# Antibody Substitutions at a Ferredoxin Surface

The target was a bacterial ferredoxin, a small iron–sulfur protein that carries electrons. The site on it comprised loops and short helices, where acidic side chains lay among prolines and other nonpolar residues.

Target sequence: MTYVIAEPCIGVKDGACIDVCPVDCIYTTPEADQMFINPDECIDCAACEPVCPVAAIFAEDQVPAKWEAFKAKNREFFIGKDLNALKEATRLAPKKLKA

Starting antibody Fv: VH: QVQLVQSGAEVKKPGSSVKVSCKASGGSFSRSIINWVRQAPGQGLEWMGGIIIYRGHTNYAQKFQGRVTITADKSTSTAYMELSSLRSEDTAVYYCARNDYTRYRRGNGMFVWGQGTTVTVSS VL: QSVLTQPPSASGTPGQRVTISCSGSSSNIGRFRVNWYQQLPGTAPKLLIYDNNKRPSGVPDRFSGSKSGTSASLAISGLQSEDEADYYCAALDKKTSGTVFGGGIKLTVL

The predicted pose of the binder on its target:
Amino acid sequence: MTYVIAEPCIGVKDGACIDVCPVDCIYTTPEADQMFINPDECIDCAACEPVCPVAAIFAEDQVPAKWEAFKAKNREFFIGKDLNALKEATRLAPKKLKA
Amino acid sequence: QVQLVQSGAEVKKPGSSVKVSCKASGGSFSRSIINWVRQAPGQGLEWMGGIIIYRGHTNYAQKFQGRVTITADKSTSTAYMELSSLRSEDTAVYYCARNDYTRYRRGNGMFVWGQGTTVTVSS
Amino acid sequence: QSVLTQPPSASGTPGQRVTISCSGSSSNIGRFRVNWYQQLPGTAPKLLIYDNNKRPSGVPDRFSGSKSGTSASLAISGLQSEDEADYYCAALDKKTSGTVFGGGIKLTVL
């Protein structure tokens, strides 16, 4: 099981979740509209959920029905991407875009 | 074998500070979370705070905010908890406890516990 | 006192099934997974159940955990004298972003 970043993150990208991820599995790019959790790396520790200021992060089985599509959005973000390049893009991407 | 070994018992006066060490062996220290939990005589477990080693991120229980400092030294695989402005009600056994993600892979359970450090605060 | 509520004690006889309860709120058990710790007299706590119902290696299958709504339960079947210990539930809490424990329950085996 994994965690999913849903619609409230769009246009915000606060970044507190990255600071608490023990396996560094939360990514973005300058062009991306949100942060994304890599389901293949996530260890299901829940540390990222309570720190999100817009309450955008859910356990996969607790994602509200209106945001079901975000399960796929998080997973599909990683298709065809080099994780090393994504780590650098994540470091460079602007964060805390709006409250 | 994953182990946590804590520093020895301490007797302290009110108003002083104590710093307890917790040396980890086995597993990957950098891929772990170290928590500090205390237990006053005859009482239950009380979470004080923790540190996510890889990120250096600390989080403290509100009760201890401002009096507790949790740090780690990756080069010696050792975590520290310092409690300042000690009072008699701080007399307790202090435990460090670890989740090593490289060994256990999932969840937030405190899978390995140190032996405990008795701190006695008396005048 | 404790954020999670447990009865202070329970008892049973060898071979009996006992159930130990833990009550929380929507900010903790209702939202996050529950862990259980066993503390034998004079020893450090030991992880007994994690992620609501999973057992670490070396924990007998007569220990089981469950969660419903804002409450969790630890069941011990085939009670043995060595099960006499204190039992603590624990979970993350949304309001504090940290771990909260139950007050503990002393299990006596008669």

All structures and binding outcomes described here were computed, and none was measured experimentally. Numbering is sequential along each chain, and heavy-chain and light-chain residues belong to the binder.

## 1. Light-chain F32W

With light-chain F32W, predicted binding was greatly diminished relative to the start, which was retained. In CDR-L1, the phenylalanine had rested against target A46, E49 and P50. The variant could not be placed reliably, perhaps because the larger indole did not fit.

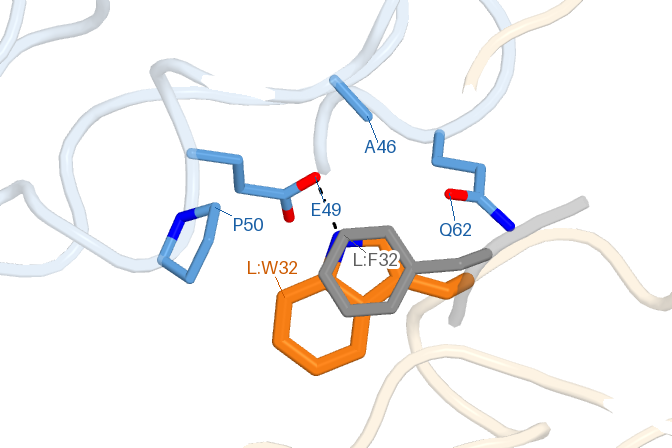
Light-chain F32W is shown with the old side chain gray, the new one orange, and target A46, E49, P50 and Q62 blue. In every panel, a dashed line is a polar contact in that particular model; the text goes by what most predictions agree on, which may be fewer bonds.

## 2. Heavy-chain R31N and I52V

This round modeled heavy-chain R31N and I52V, which appeared to impair binding severely and were dropped. Heavy-chain R31 in CDR-H1 had grazed target V23, while I52 in CDR-H2 had covered target V20 and P22. Shortening the isoleucine may have loosened that packing, but no dependable structure emerged, and neither substitution was tried alone.

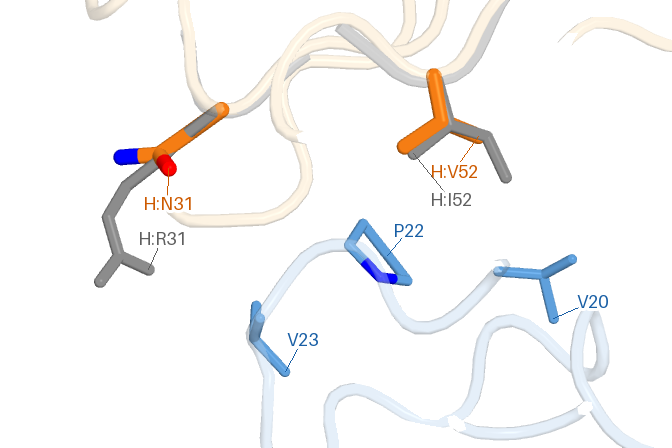
Heavy-chain R31N and I52V are overlaid on the earlier pose beside target V20, P22 and V23.

## 3. Heavy-chain Y54H and R105Y, light-chain L92D

With heavy-chain Y54H and R105Y plus light-chain L92D, the predicted interaction suffered badly, so the start remained the best design so far. Heavy-chain Y54 had hydrogen-bonded to target D24, heavy-chain R105 had brushed target I43, and light-chain L92 had leaned on target A46. The new contacts were uncertain. A carboxylate at a nonpolar contact on an acidic target was one plausible cause.

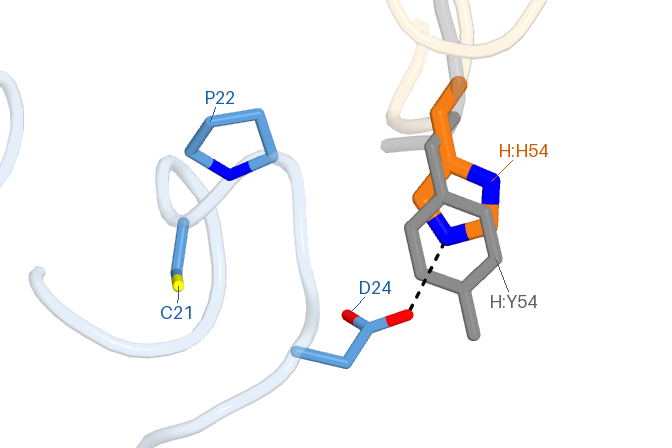
Heavy-chain Y54H is shown with target C21, P22 and D24.

## 4. Light-chain F32Y and S97A

When light-chain F32Y and S97A were made, the binder was predicted to bind better, and both were carried forward. Tyrosine kept the ring's contacts with target A46, E49 and P50 and added a hydrogen bond to E49. Alanine in CDR-L3 met target P50 as serine had, and light-chain K94 gained a salt bridge to target E49. Fuller pairing of that glutamate probably helped, although the substitutions were not separated.

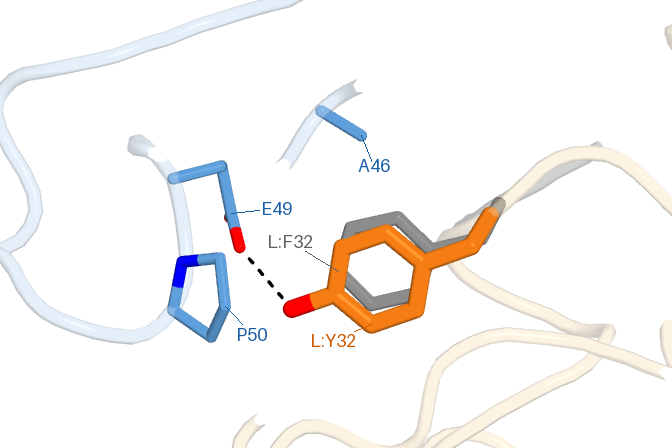
Light-chain F32Y is shown with target A46, E49 and P50.

## 5. Light-chain K94P

In the light-chain K94P mutant, predicted binding was enhanced, and proline was kept. This CDR-L3 position lost its salt bridge to target E49 and now only skimmed target P50. Elsewhere, heavy-chain Y54 moved its hydrogen bond from target D24 to the C21 backbone and gained packing against P22, while heavy-chain N108 and light-chain A97 lost contacts. These changes did not readily explain the gain.

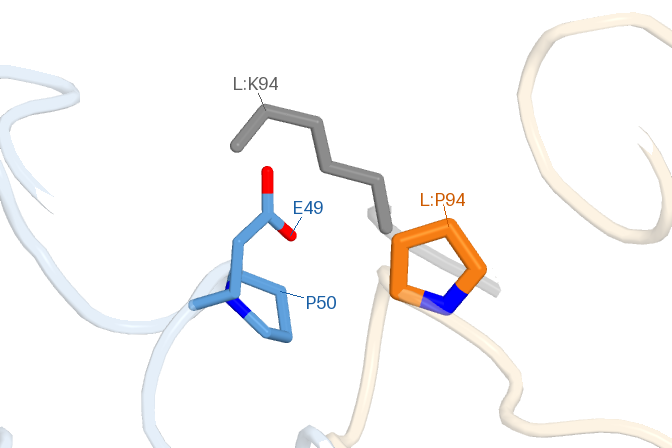
Light-chain K94P is shown with target E49 and P50.

## 6. Heavy-chain Y54F, Y101L and R106K

Modeled together, heavy-chain Y54F, Y101L and R106K appeared to leave binding about the same and were not adopted. Phenylalanine and lysine kept their predecessors' packing but lost hydrogen bonds to the target backbone. Leucine reached only target P22, where tyrosine had also covered V23 and I43. Why these losses cost so little was unclear.

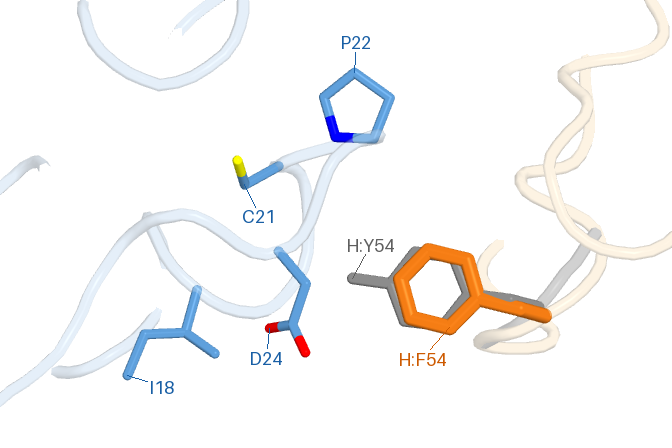
Heavy-chain Y54F is shown with target I18, C21, P22 and D24.

## 7. Heavy-chain R103N and N108F

For heavy-chain R103N with N108F, both in CDR-H3, the computed interaction suffered, and the pair was dropped. Position 103 lost a marginal contact with target D40, while phenylalanine settled against target C45, which asparagine had hardly reached. Heavy-chain R106 lost contact with target M1 and I43, suggesting a disturbed loop.

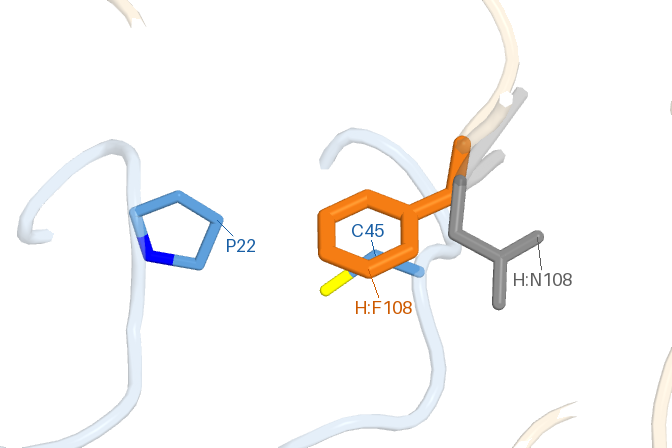
Heavy-chain N108F is shown with target P22 and C45.

## 8. Heavy-chain I33T

Once heavy-chain I33T was made, the binder was expected to bind better, and it became the best design so far. Isoleucine in CDR-H1 had pressed against target P22, whereas the smaller, more polar threonine scarcely met it. Relief of crowding was possible, but no new contact accounted for the result.

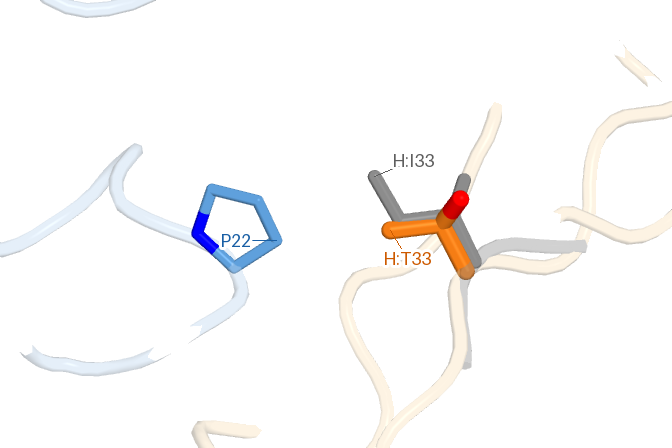
Heavy-chain I33T is shown with target P22.

## 9. Light-chain L92Y

With light-chain L92Y, predicted binding was sharply diminished, so leucine stayed. It had nestled against target A46 and P50 from CDR-L3. The variant had no trustworthy placement, suggesting too little room for a rigid aromatic ring.

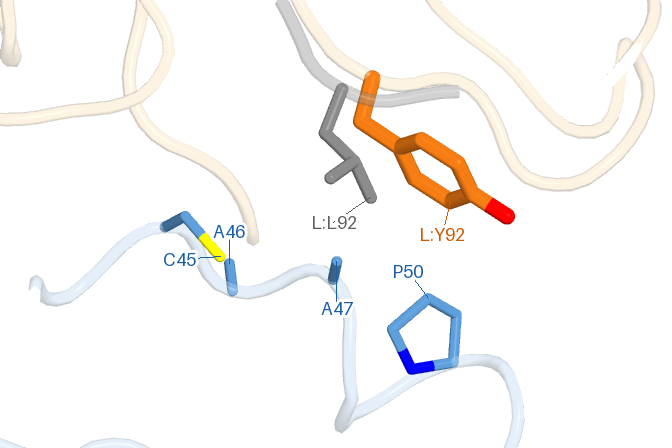
Light-chain L92Y is overlaid on the earlier pose beside target C45, A46, A47 and P50.

## 10. Heavy-chain Y101R

The substitution modeled here was heavy-chain Y101R, which appeared to impair binding and was discarded. The CDR-H3 tyrosine had spanned target P22, V23 and I43. Arginine contacted only P22, adding a hydrogen bond to its backbone. That bond apparently could not repay the lost nonpolar coverage.

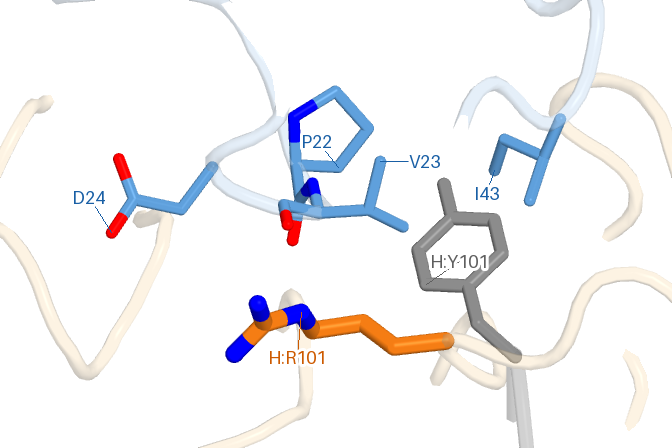
Heavy-chain Y101R is shown with target P22, V23, D24 and I43.

## 11. Heavy-chain R106Y

The predicted interaction between the target and the heavy-chain R106Y variant was essentially unaffected, and arginine stayed. It had hydrogen-bonded to the backbone of target M1 and C42 and lain against I43 and D44. Tyrosine made no lasting contact, and heavy-chain G107 lost its backbone bond to target I43. New packing of heavy-chain R105 against target I43 may have compensated.

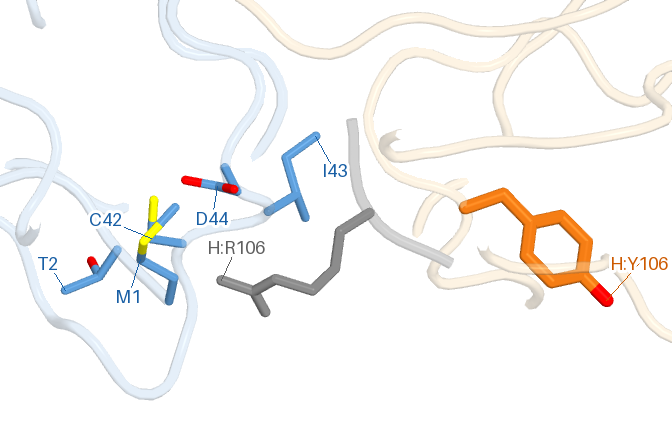
Heavy-chain R106Y is shown with target M1, C42, I43 and D44.

## 12. Light-chain Y32W, L92I and A97L

When light-chain Y32W, L92I and A97L were combined, the binder was predicted to bind far worse, and none was kept. The original residues had together covered target A46, A47, E49 and P50, but the variant's position was unresolved. Tryptophan was a suspect, given round 1, although either other substitution could also have crowded this patch.

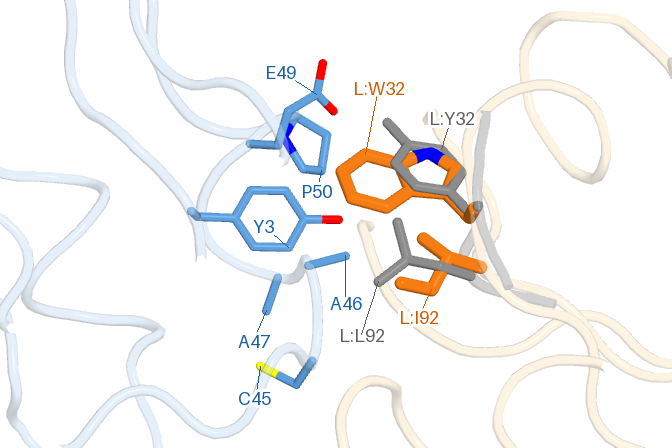
Light-chain Y32W and L92I are overlaid on the earlier pose beside target A46, A47, E49 and P50.

## 13. Heavy-chain G107N

In the heavy-chain G107N mutant, predicted binding was roughly preserved, and glycine was retained. Its backbone hydrogen bond to target I43 disappeared, and asparagine found no stable partner. Two changes may have offset this: heavy-chain N108 settled against target C45, and light-chain D51 no longer sat near the like charge of target D44.

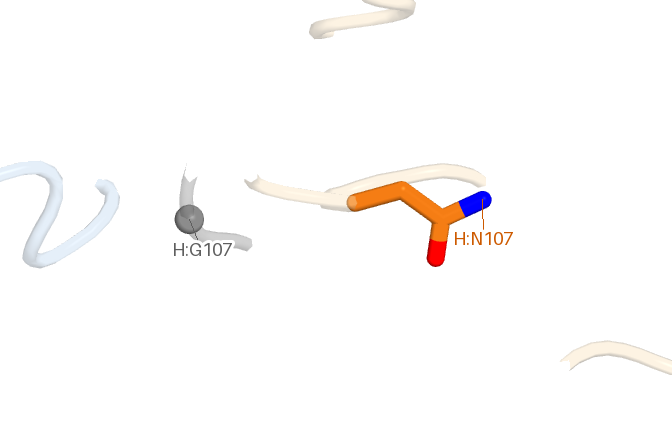
Heavy-chain G107N is shown with the earlier binder overlaid on the new pose.

## 14. Heavy-chain Y54R and R55N, light-chain P94K

This round modeled heavy-chain Y54R and R55N with light-chain P94K, which together appeared to enhance binding and were carried forward. In CDR-H2, tyrosine had by now only rested against target D24. Arginine added a salt bridge to it and hydrogen bonds to the backbone of target I18 and C21, as suits a charged group rich in donors.

Heavy-chain position 55 exchanged its packing and its salt bridges to target D19 and D24 for a hydrogen bond to the D19 backbone. Light-chain K94 regained its salt bridge to target E49 and its packing against P50. This round alone could not apportion the credit.

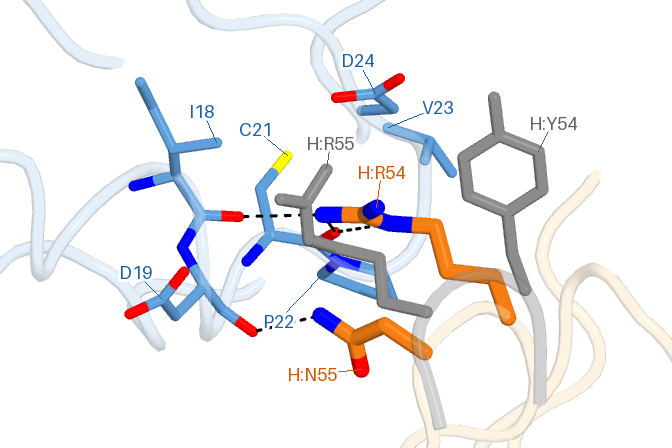
Heavy-chain Y54R and R55N are shown with target I18, D19, C21 and D24.

## 15. Heavy-chain R54Y

The predicted interaction between the target and the heavy-chain R54Y variant suffered greatly, so arginine stayed. Tyrosine hydrogen-bonded to the target C21 backbone and lay against P22 and D24, but lost the D24 salt bridge and I18 hydrogen bond. Light-chain R33 also lost its salt bridge to target D61. Tyrosine had been tolerated beside heavy-chain R55, suggesting that target D24 needed a positive partner from one of these two positions.

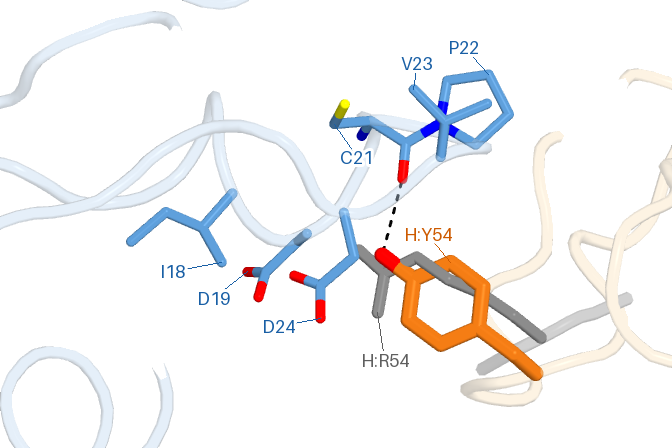
Heavy-chain R54Y is shown with target I18, C21, P22 and D24.

## The resulting design

The best design overall came from round 14 and was predicted to bind far better than the start. It carried heavy-chain I33T, Y54R and R55N, with light-chain F32Y and S97A.

Final sequence: VH: QVQLVQSGAEVKKPGSSVKVSCKASGGSFSRSTINWVRQAPGQGLEWMGGIIIRNGHTNYAQKFQGRVTITADKSTSTAYMELSSLRSEDTAVYYCARNDYTRYRRGNGMFVWGQGTTVTVSS VL: QSVLTQPPSASGTPGQRVTISCSGSSSNIGRYRVNWYQQLPGTAPKLLIYDNNKRPSGVPDRFSGSKSGTSASLAISGLQSEDEADYYCAALDKKTAGTVFGGGIKLTVL

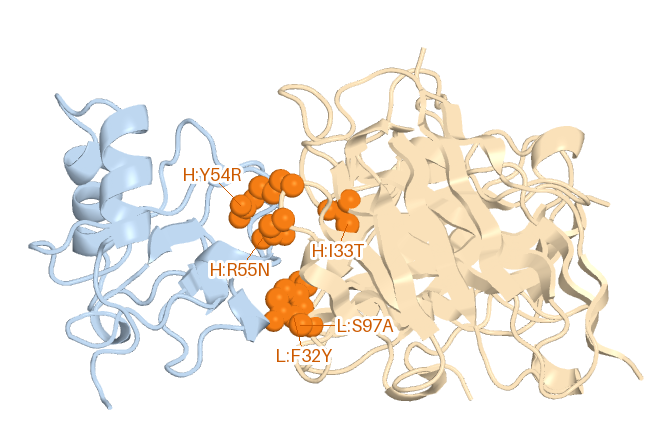
The whole complex is shown with the target pale blue, the binder pale orange, and side chains that differ from the start as orange spheres.

## What this target wanted

Along target I18 to D24, the predictions favored positive charge beside nonpolar packing. Arginine at heavy-chain 54 paired with the aspartate, while heavy-chain I52 and Y101 covered target P22 and its neighbors. Threonine was preferred to isoleucine at heavy-chain 33.

Around target A46 to P50, they favored a close fit, with leucine at light-chain 92 and the combination of tyrosine at 32 and alanine at 97. Light-chain 94 accepted lysine or proline, and heavy-chain 106 and 107 tolerated replacement despite their hydrogen bonds.

The predictions argued against tryptophan at light-chain 32, tyrosine and possibly aspartate at light-chain 92, arginine at heavy-chain 101, and leaving target D24 without a positive partner.